# Mutating a minibinder against an AraC-like protein

The target is an AraC-like DNA-binding protein from Janibacter alkaliphilus.

Target sequence: MVLRGDDLDAVAADDDPQQRAYAQRLLASLASAEETTRTAQVRRLVTVLLPTGRCSAPRVAASLGVERRTLQRWLGAEGETFGGVVTQVRRDRAEGLLIEGRQSLIEVAEALGFTEPSSFSRWFSGEYGVSPSAWQRSR

Starting minibinder: SRRRRRSYRLVKYILEIVKEEDFPPEVLLLALADVVSDIEDPEELEDVEELIEEASKDFGPDYKRVLDAVVRFIRSLLRRHRQ

Here is the predicted structure of the unmutated complex.
Amino acid sequence: MVLRGDDLDAVAADDDPQQRAYAQRLLASLASAEETTRTAQVRRLVTVLLPTGRCSAPRVAASLGVERRTLQRWLGAEGETFGGVVTQVRRDRAEGLLIEGRQSLIEVAEALGFTEPSSFSRWFSGEYGVSPSAWQRSR
Amino acid sequence: SRRRRRSYRLVKYILEIVKEEDFPPEVLLLALADVVSDIEDPEELEDVEELIEEASKDFGPDYKRVLDAVVRFIRSLLRRHRQ
Repeated sequence: MVLRGDDLDAVAADDDPQQRAYAQRLLASLASAEETTRTAQVRRLVTVLLPTGRCSAPRVAASLGVERRTLQRWLGAEGETFGGVVTQVRRDRAEGLLIEGRQSLIEVAEALGFTEPSSFSRWFSGEYGVSPSAWQRSR
Repeated sequence: SRRRRRSYRLVKYILEIVKEEDFPPEVLLLALADVVSDIEDPEELEDVEELIEEASKDFGPDYKRVLDAVVRFIRSLLRRHRQ
């Protein structure tokens, strides 16, 4: 009678024990302090929050369960600032989106968390020395 | 098909496991962001949004803030699909 119980368990609808095990491993991996710096955690949060229009130091600090001053202290210990992390994420995303060329400059500005396209253009020109359109054309 | 709902099931399991074990809120945020970022089907994104909103009722305030952030991220992804 060795396998009859196993057969019944195998018919359990909509359960996927392999996917549940994967979810467990994902959570355990992300919980490991050895694999993630404070700056790396903040960068990932900024990447997610930036296109929502709600990426700010207070909101990121709240997501981590700390005060804004604590967040600033954590980043400072690693030689970073919140503004520096935001700029780094914006640079990485801006170049990728402009190279793809599938979105308007207005849509790129929104994806990077700028409320107005003029703010994006000024920021980009300051960071790259040329306008977004000129940069895109010179690829 | 089973592939079509894979991300939905992963989100469901992540929420269940976090309720059963003491994972920090930031770990929940990172895990959900990872799974949600890979969803291409807008209908699956909508289903996941509803799942997270319903599950949020069972979580305390620090976790609710995290889940609200993920819902807002999903809404931003859905806006991009409509363009």

Every structure here, and every verdict on whether binding rose, fell or held, was computed rather than measured.

## Round 1

The first mutations were Y to F at position 13 and F to Y at position 23. Binder Y13 had hydrogen-bonded to the target's D16 backbone and lain against Q19 and R20, while binder F23 rested on target L27, A28 and A31.

The predicted outcome was no real change in binding, so the starting design remained the parent, the best design so far. F13 lost the hydrogen bond but touched the same residues, and Y23 kept target L27 and A31. The rings probably mattered more than a hydroxyl.

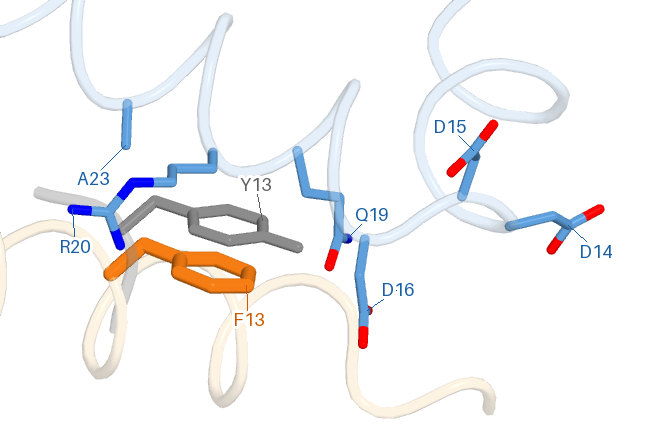
Y to F at position 13 near target D16, Q19 and R20, with the old side chain gray, the new one orange and target residues blue. Only one of the repeated predictions is pictured each time, with dashes for its possible hydrogen bonds; the discussion ignores those that don't recur across predictions.

## Round 2

Y to F at position 13 returned, alongside L to V at position 10, where leucine had touched target Q19 and Y22.

Predicted binding was essentially unchanged, and the parent stayed. The shorter valine still reached both partners, which may explain the tolerance, and binder R9 gained a salt bridge with target D16.

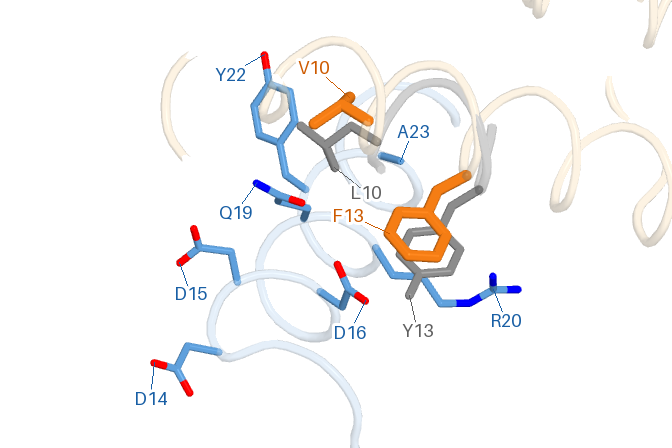
Y to F at position 13 and L to V at position 10, near target D16, Q19, R20 and Y22.

## Round 3

R to K at position 9 accompanied F to Y at position 23. Binder R9 had hydrogen-bonded to target Q19.

Following these mutations, the modelled complex bound about as before, and neither was kept. K9 only grazed the target. Y23 formed a hydrogen bond to target Q24 while binder E21 lost its own, perhaps an even trade.

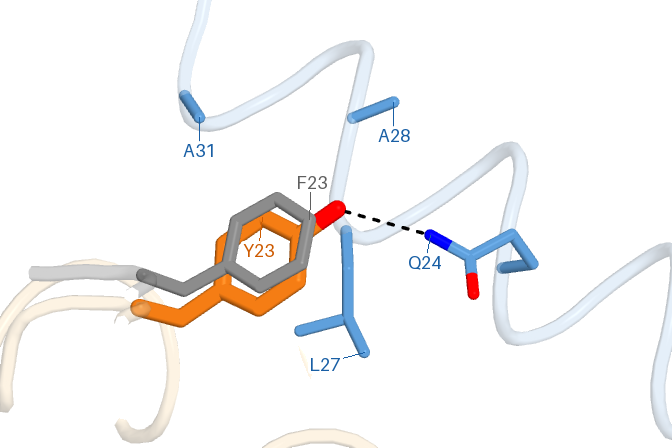
F to Y at position 23, near target Q24, L27, A28 and A31.

## Round 4

Next came I to R at position 17 and F to A at position 73. Binder I17 had nestled among target R20, A23, Q24 and L27, while F73 brushed target V48 and T52.

Placed in the parent, the pair sharply lowered predicted binding and left no reliable pose. Arginine may have been a poor fit for a partly greasy site beside target R20, and losing the ring at 73 could have loosened the binder's fold.

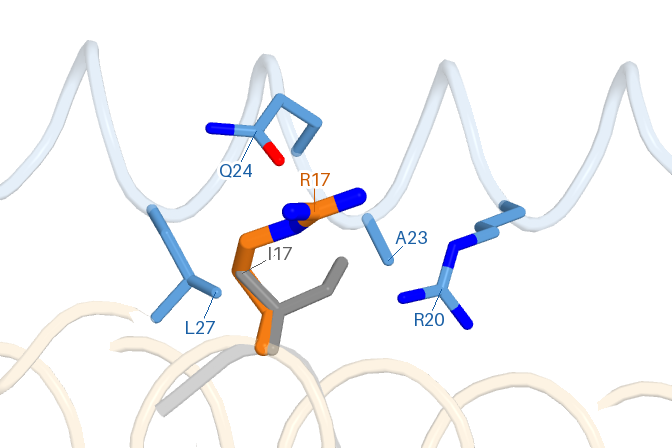
I to R at position 17, laid onto the parent's pose near target R20, A23, Q24 and L27.

## Round 5

L to V at position 10 was paired with F to K at position 23, the ring covering target L27, A28 and A31.

The outcome was a predicted loss of binding, with no trustworthy pose. Since V10 had been tolerated in round 2, suspicion fell on lysine, a charged and flexible cover for a nonpolar patch.

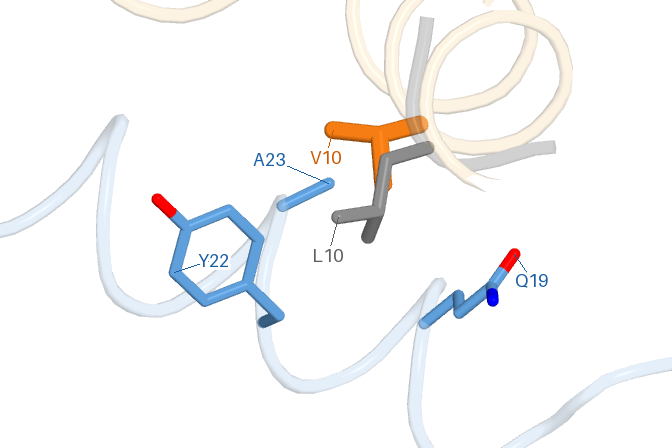
L to V at position 10, near target Q19, Y22 and A23.

## Round 6

The mutations were D to E at position 34 and R to D at position 65. Binder D34 had skimmed target L26, and R65 had no lasting target contact.

Computed binding afterward was about the same, and the parent stood. Neither new residue engaged the target any further, which probably explains why even a charge reversal made little difference.

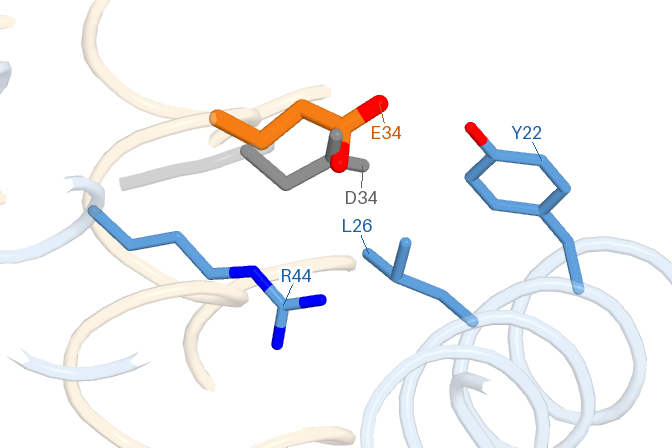
D to E at position 34, near target Y22, L26 and R44.

## Round 7

A to L at position 31 came with R to K at position 65. Binder A31 had sat against target L26, with R65 off the interface.

Following the change, the complex showed severely impaired predicted binding and could not be modelled with confidence. Position 65 had already accepted a harsher substitution, so leucine was the likelier cause, perhaps overfilling a space suited to alanine.

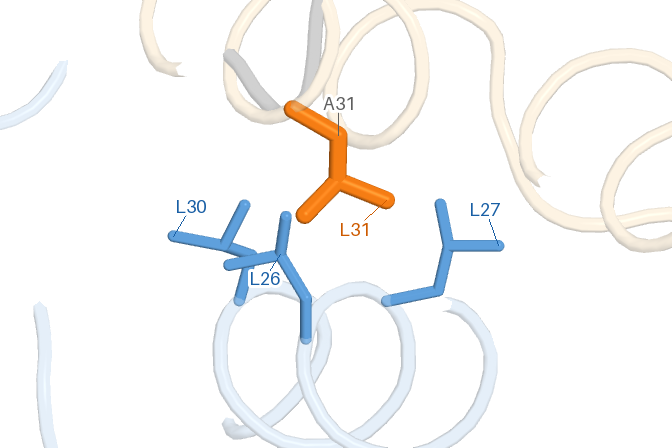
A to L at position 31, laid onto the parent's pose near target L26, L27 and L30.

## Round 8

This round made A to L at position 69 and R to S at position 72. Binder A69 had hardly reached target L49. Binder R72 had leaned on target T52 and R54, putting two positive charges close together.

Together, the mutations shifted predicted binding favorably, and the variant became the parent. The pose moved, with L69 contacting target L49, R54 and R59. S72 kept target T52 and hydrogen-bonded to R54, which also gained a salt bridge from binder D68. Fuller packing and relief of repulsion both plausibly helped.

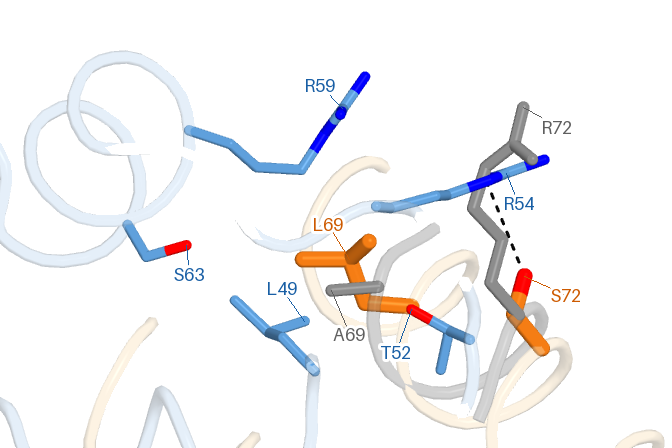
A to L at position 69 and R to S at position 72, near target L49, T52, R54 and R59.

## Round 9

I to Y at position 17 was combined with A to Y at position 31. Both old residues had touched target L27, with binder I17 also meeting target R20, A23 and Q24, and binder A31 meeting target L26.

The outcome was a large predicted loss of binding, with no dependable pose, and the parent was retained. Either tyrosine may have been too bulky for its site.

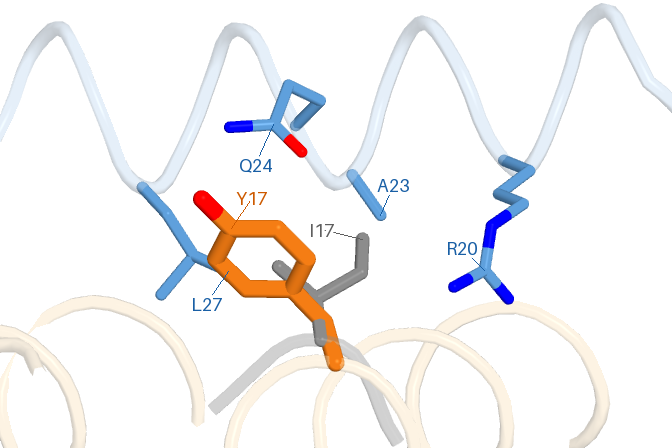
I to Y at position 17, laid onto the parent's pose near target R20, A23, Q24 and L27.

## Round 10

Here the mutations were L to Q at position 69 and Q to D at position 83. Binder L69 had contacted target L49, R54 and R59, and Q83 had touched target E107.

Predicted binding was reduced, and both were dropped. Q69 made only glancing contact with target S63, and binder D68 lost its salt bridge. D83 sat near the like-charged target E110, so lost packing and new repulsion could each have contributed.

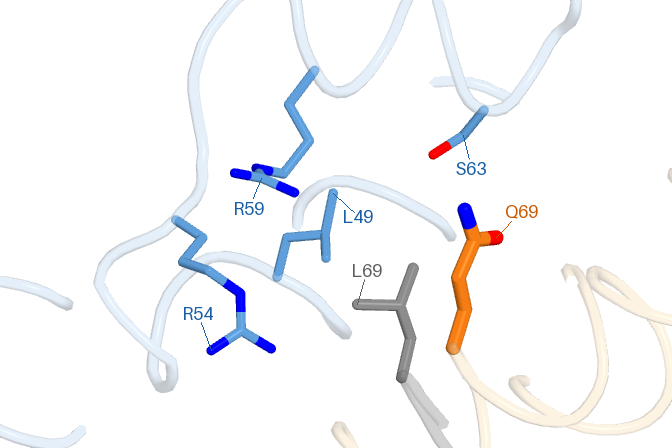
L to Q at position 69, near target L49, R54, R59 and S63.

## Round 11

L to Q at position 29 arrived with D to G at position 47. Binder L29 had rested on target L45, while D47 had no consistent partner on the target.

The resulting complex showed weaker predicted binding, and the parent stayed. In a shifted pose, Q29 hydrogen-bonded to the target's L64 backbone, and binder D68 lost its salt bridge. That hydrogen bond may have been poor compensation for a hydrophobic contact, though glycine could also have destabilized the binder's third helix.

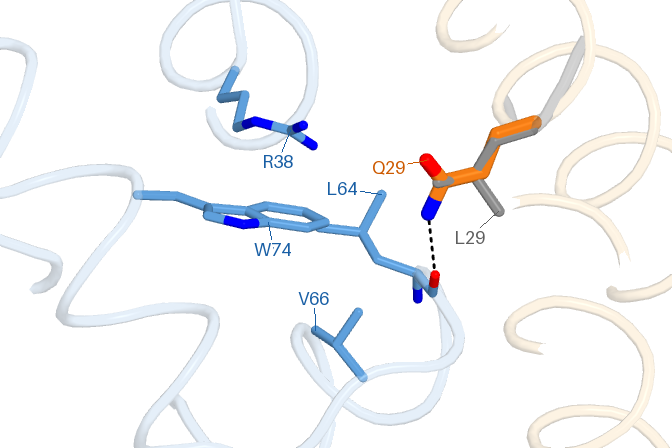
L to Q at position 29, with the parent laid onto the new pose near target R38, L64, V66 and W74.

## Round 12

Y to F at position 13 was tried with E to N at position 26. Binder Y13 still hydrogen-bonded to the target's D16 backbone, and E26 touched target L64.

In the parent, this pair moved predicted binding upward, and both were carried forward. N26 hydrogen-bonded to target E34, touched target L45, S63 and L64, and made a backbone-to-backbone hydrogen bond with S63. F13 stayed on target Q19 and R20. Its earlier neutral showings point toward the small, uncharged asparagine, although that was never tested alone.

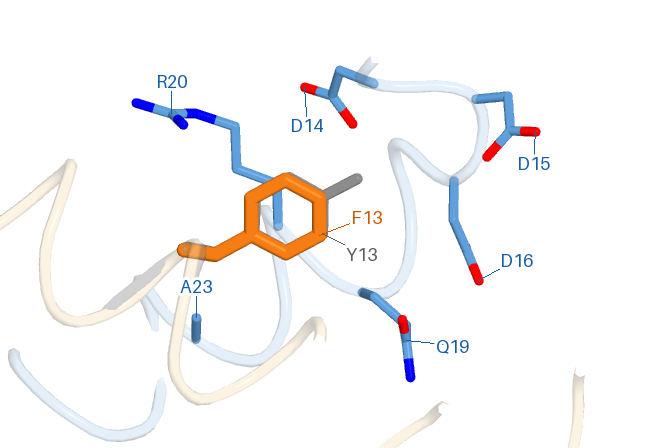
Y to F at position 13, near target D16, Q19 and R20.

## Round 13

F to P at position 13 joined L to Q at position 69. Binder F13 had covered target Q19 and R20, and L69 had met target L49 and R54.

The predicted outcome was a loss of binding, so neither was adopted. Proline, which tends to disrupt helices, scarcely reached the target. Q69 touched target L49 and hydrogen-bonded to S63, but binder D68 again lost its salt bridge, hinting that leucine helps hold this region in place.

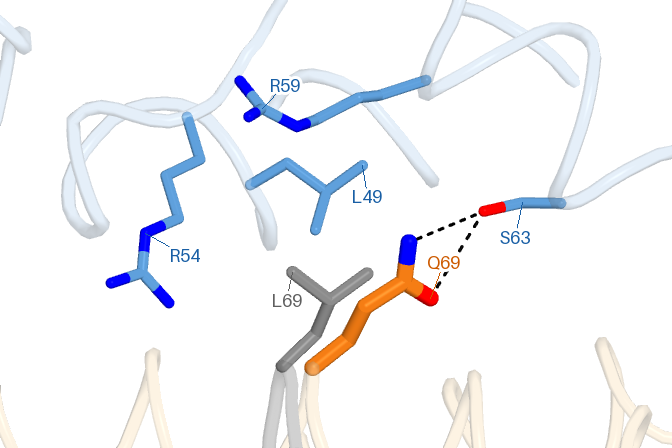
L to Q at position 69, near target L49, R54, R59 and S63.

## Round 14

R to G at position 2, which made no regular target contact, accompanied F to Y at position 23, over target L27, A28 and A31.

Modelled binding held about level, and the parent stood. G2 stayed clear of the target. As in round 3, Y23 took over the hydrogen bond to target Q24 from binder E21, apparently for no net benefit.

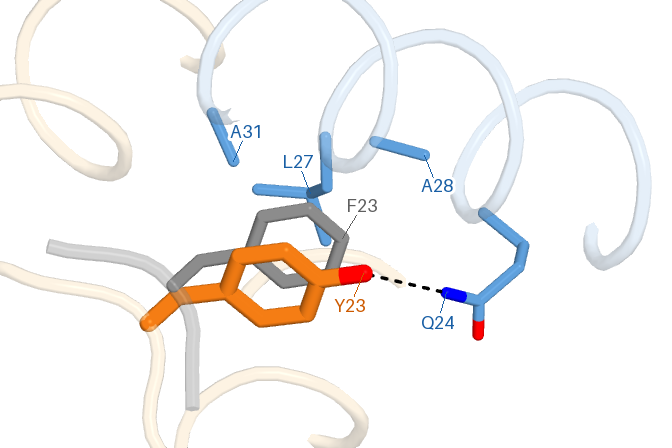
F to Y at position 23, near target Q24, L27, A28 and A31.

## Round 15

This round changed L to Q at both positions 29 and 30. Binder L29 had touched target L45, and binder L30 had lain against the target's L30, R44 and L45.

Following the double mutation, predicted binding fell steeply, and the variant was discarded. Q30 hydrogen-bonded to target E34 and R44, but Q29 barely engaged, and binder N26 lost its backbone bond to target S63. Polar contacts seemed unable to replace leucine packing here.

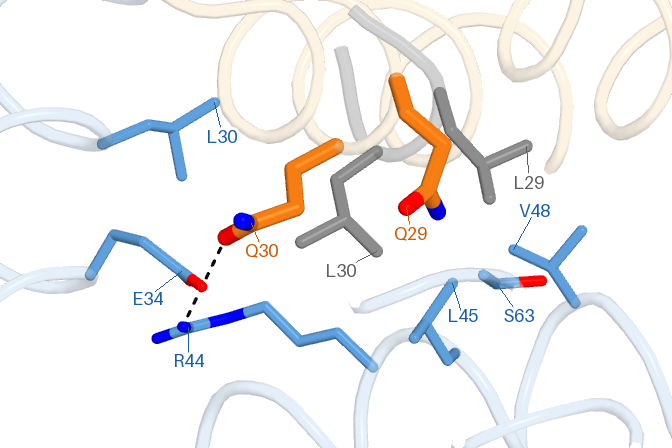
L to Q at positions 29 and 30, near target L30, E34, R44, L45 and V48.

## Round 16

F to Y at position 23 was paired with V to A at position 48. Binder F23 still covered target L27, A28 and A31, while binder V48, in the third helix, had no stable target contact.

Introduced into the parent, the pair raised predicted binding, and both were kept. Y23 held the same partners, binder A48 stayed off the interface, and binder L29 gained contact with the target's V48. These contacts do not readily explain the gain. With Y23 looking neutral before, alanine may have subtly adjusted the binder's helix packing.

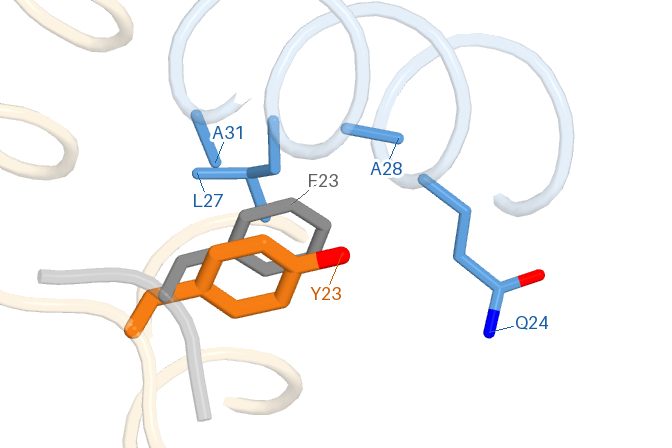
F to Y at position 23, near target Q24, L27, A28 and A31.

## Round 17

The mutations were R to V at position 6 and Y to R at position 23. Binder R6 had touched target Q19, and Y23 had covered target L27, A28 and A31.

The outcome was a heavy predicted loss of binding, leaving the parent in place. V6 still touched target Q19, but R23 traded the ring's packing for a hydrogen bond to the target's L27 backbone. Binder I14 and V27 also lost nonpolar contacts. As with lysine, a charged chain probably suited this patch poorly.

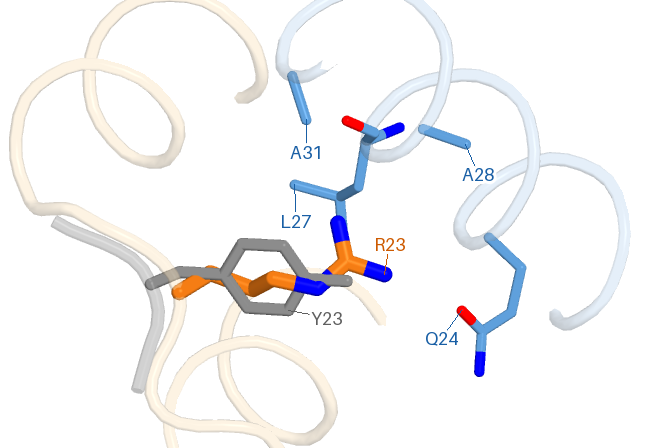
Y to R at position 23, near target Q24, L27, A28 and A31.

## Round 18

D to F at position 34 came with V to A at position 66. Binder D34 had only brushed target L26, while binder V66 had rested on target S63.

Predicted binding was lower, and the parent stayed. F34 settled against target L26, but A66 lost touch with the target. The new contact may not have offset the lost one, or the ring may itself have fitted awkwardly.

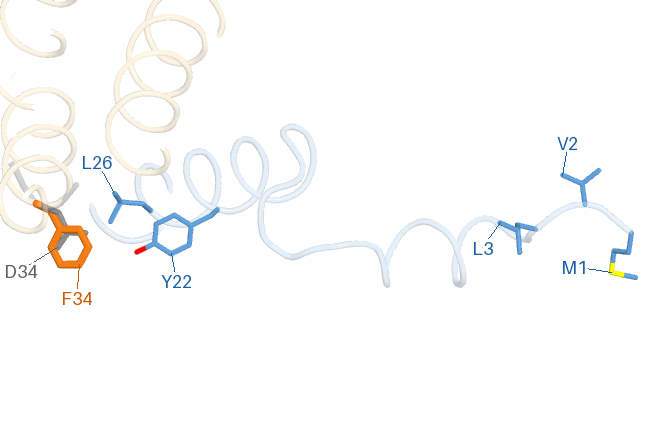
D to F at position 34, near target Y22 and L26.

## The final design

The best design came from round 16 and was predicted to bind far better than the start. It carried F13, Y23, N26, A48, L69 and S72.

Final sequence: SRRRRRSYRLVKFILEIVKEEDYPPNVLLLALADVVSDIEDPEELEDAEELIEEASKDFGPDYKRVLDLVVSFIRSLLRRHRQ

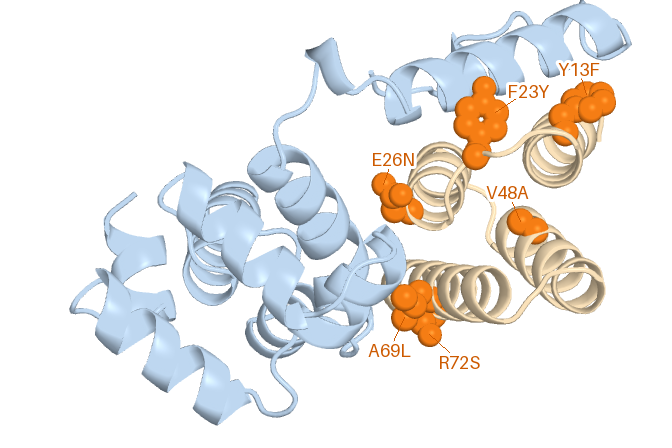
The final complex, with the target pale blue, the binder pale orange and side chains that differ from the start as orange spheres.

## What this target wants

The predictions favor nonpolar cover for the target helix running from A23 to A31. That meant isoleucine at binder position 17, phenylalanine or tyrosine at 23 and a small alanine at 31, supported by binder I14, V18 and V27. Nearby, target Q19 and R20 accepted either ring at binder position 13, and binder E16 and E20 formed salt bridges with R20.

Across the rest of the interface, the models favor leucines at binder positions 29 and 30 against target L45, asparagine at 26 beside target S63, and leucine at 69 against target L49. Target R54 appeared to prefer a small, neutral serine at binder position 72 and an acidic partner at 68.

Because mutations came in pairs, individual effects remain inferences. Still, the predictions argue against positive charge at binder positions 17, 23 and 72, extra bulk at 17 or 31, proline at 13, and glutamine in place of the leucines at 29, 30 and 69, even when it brings new hydrogen bonds.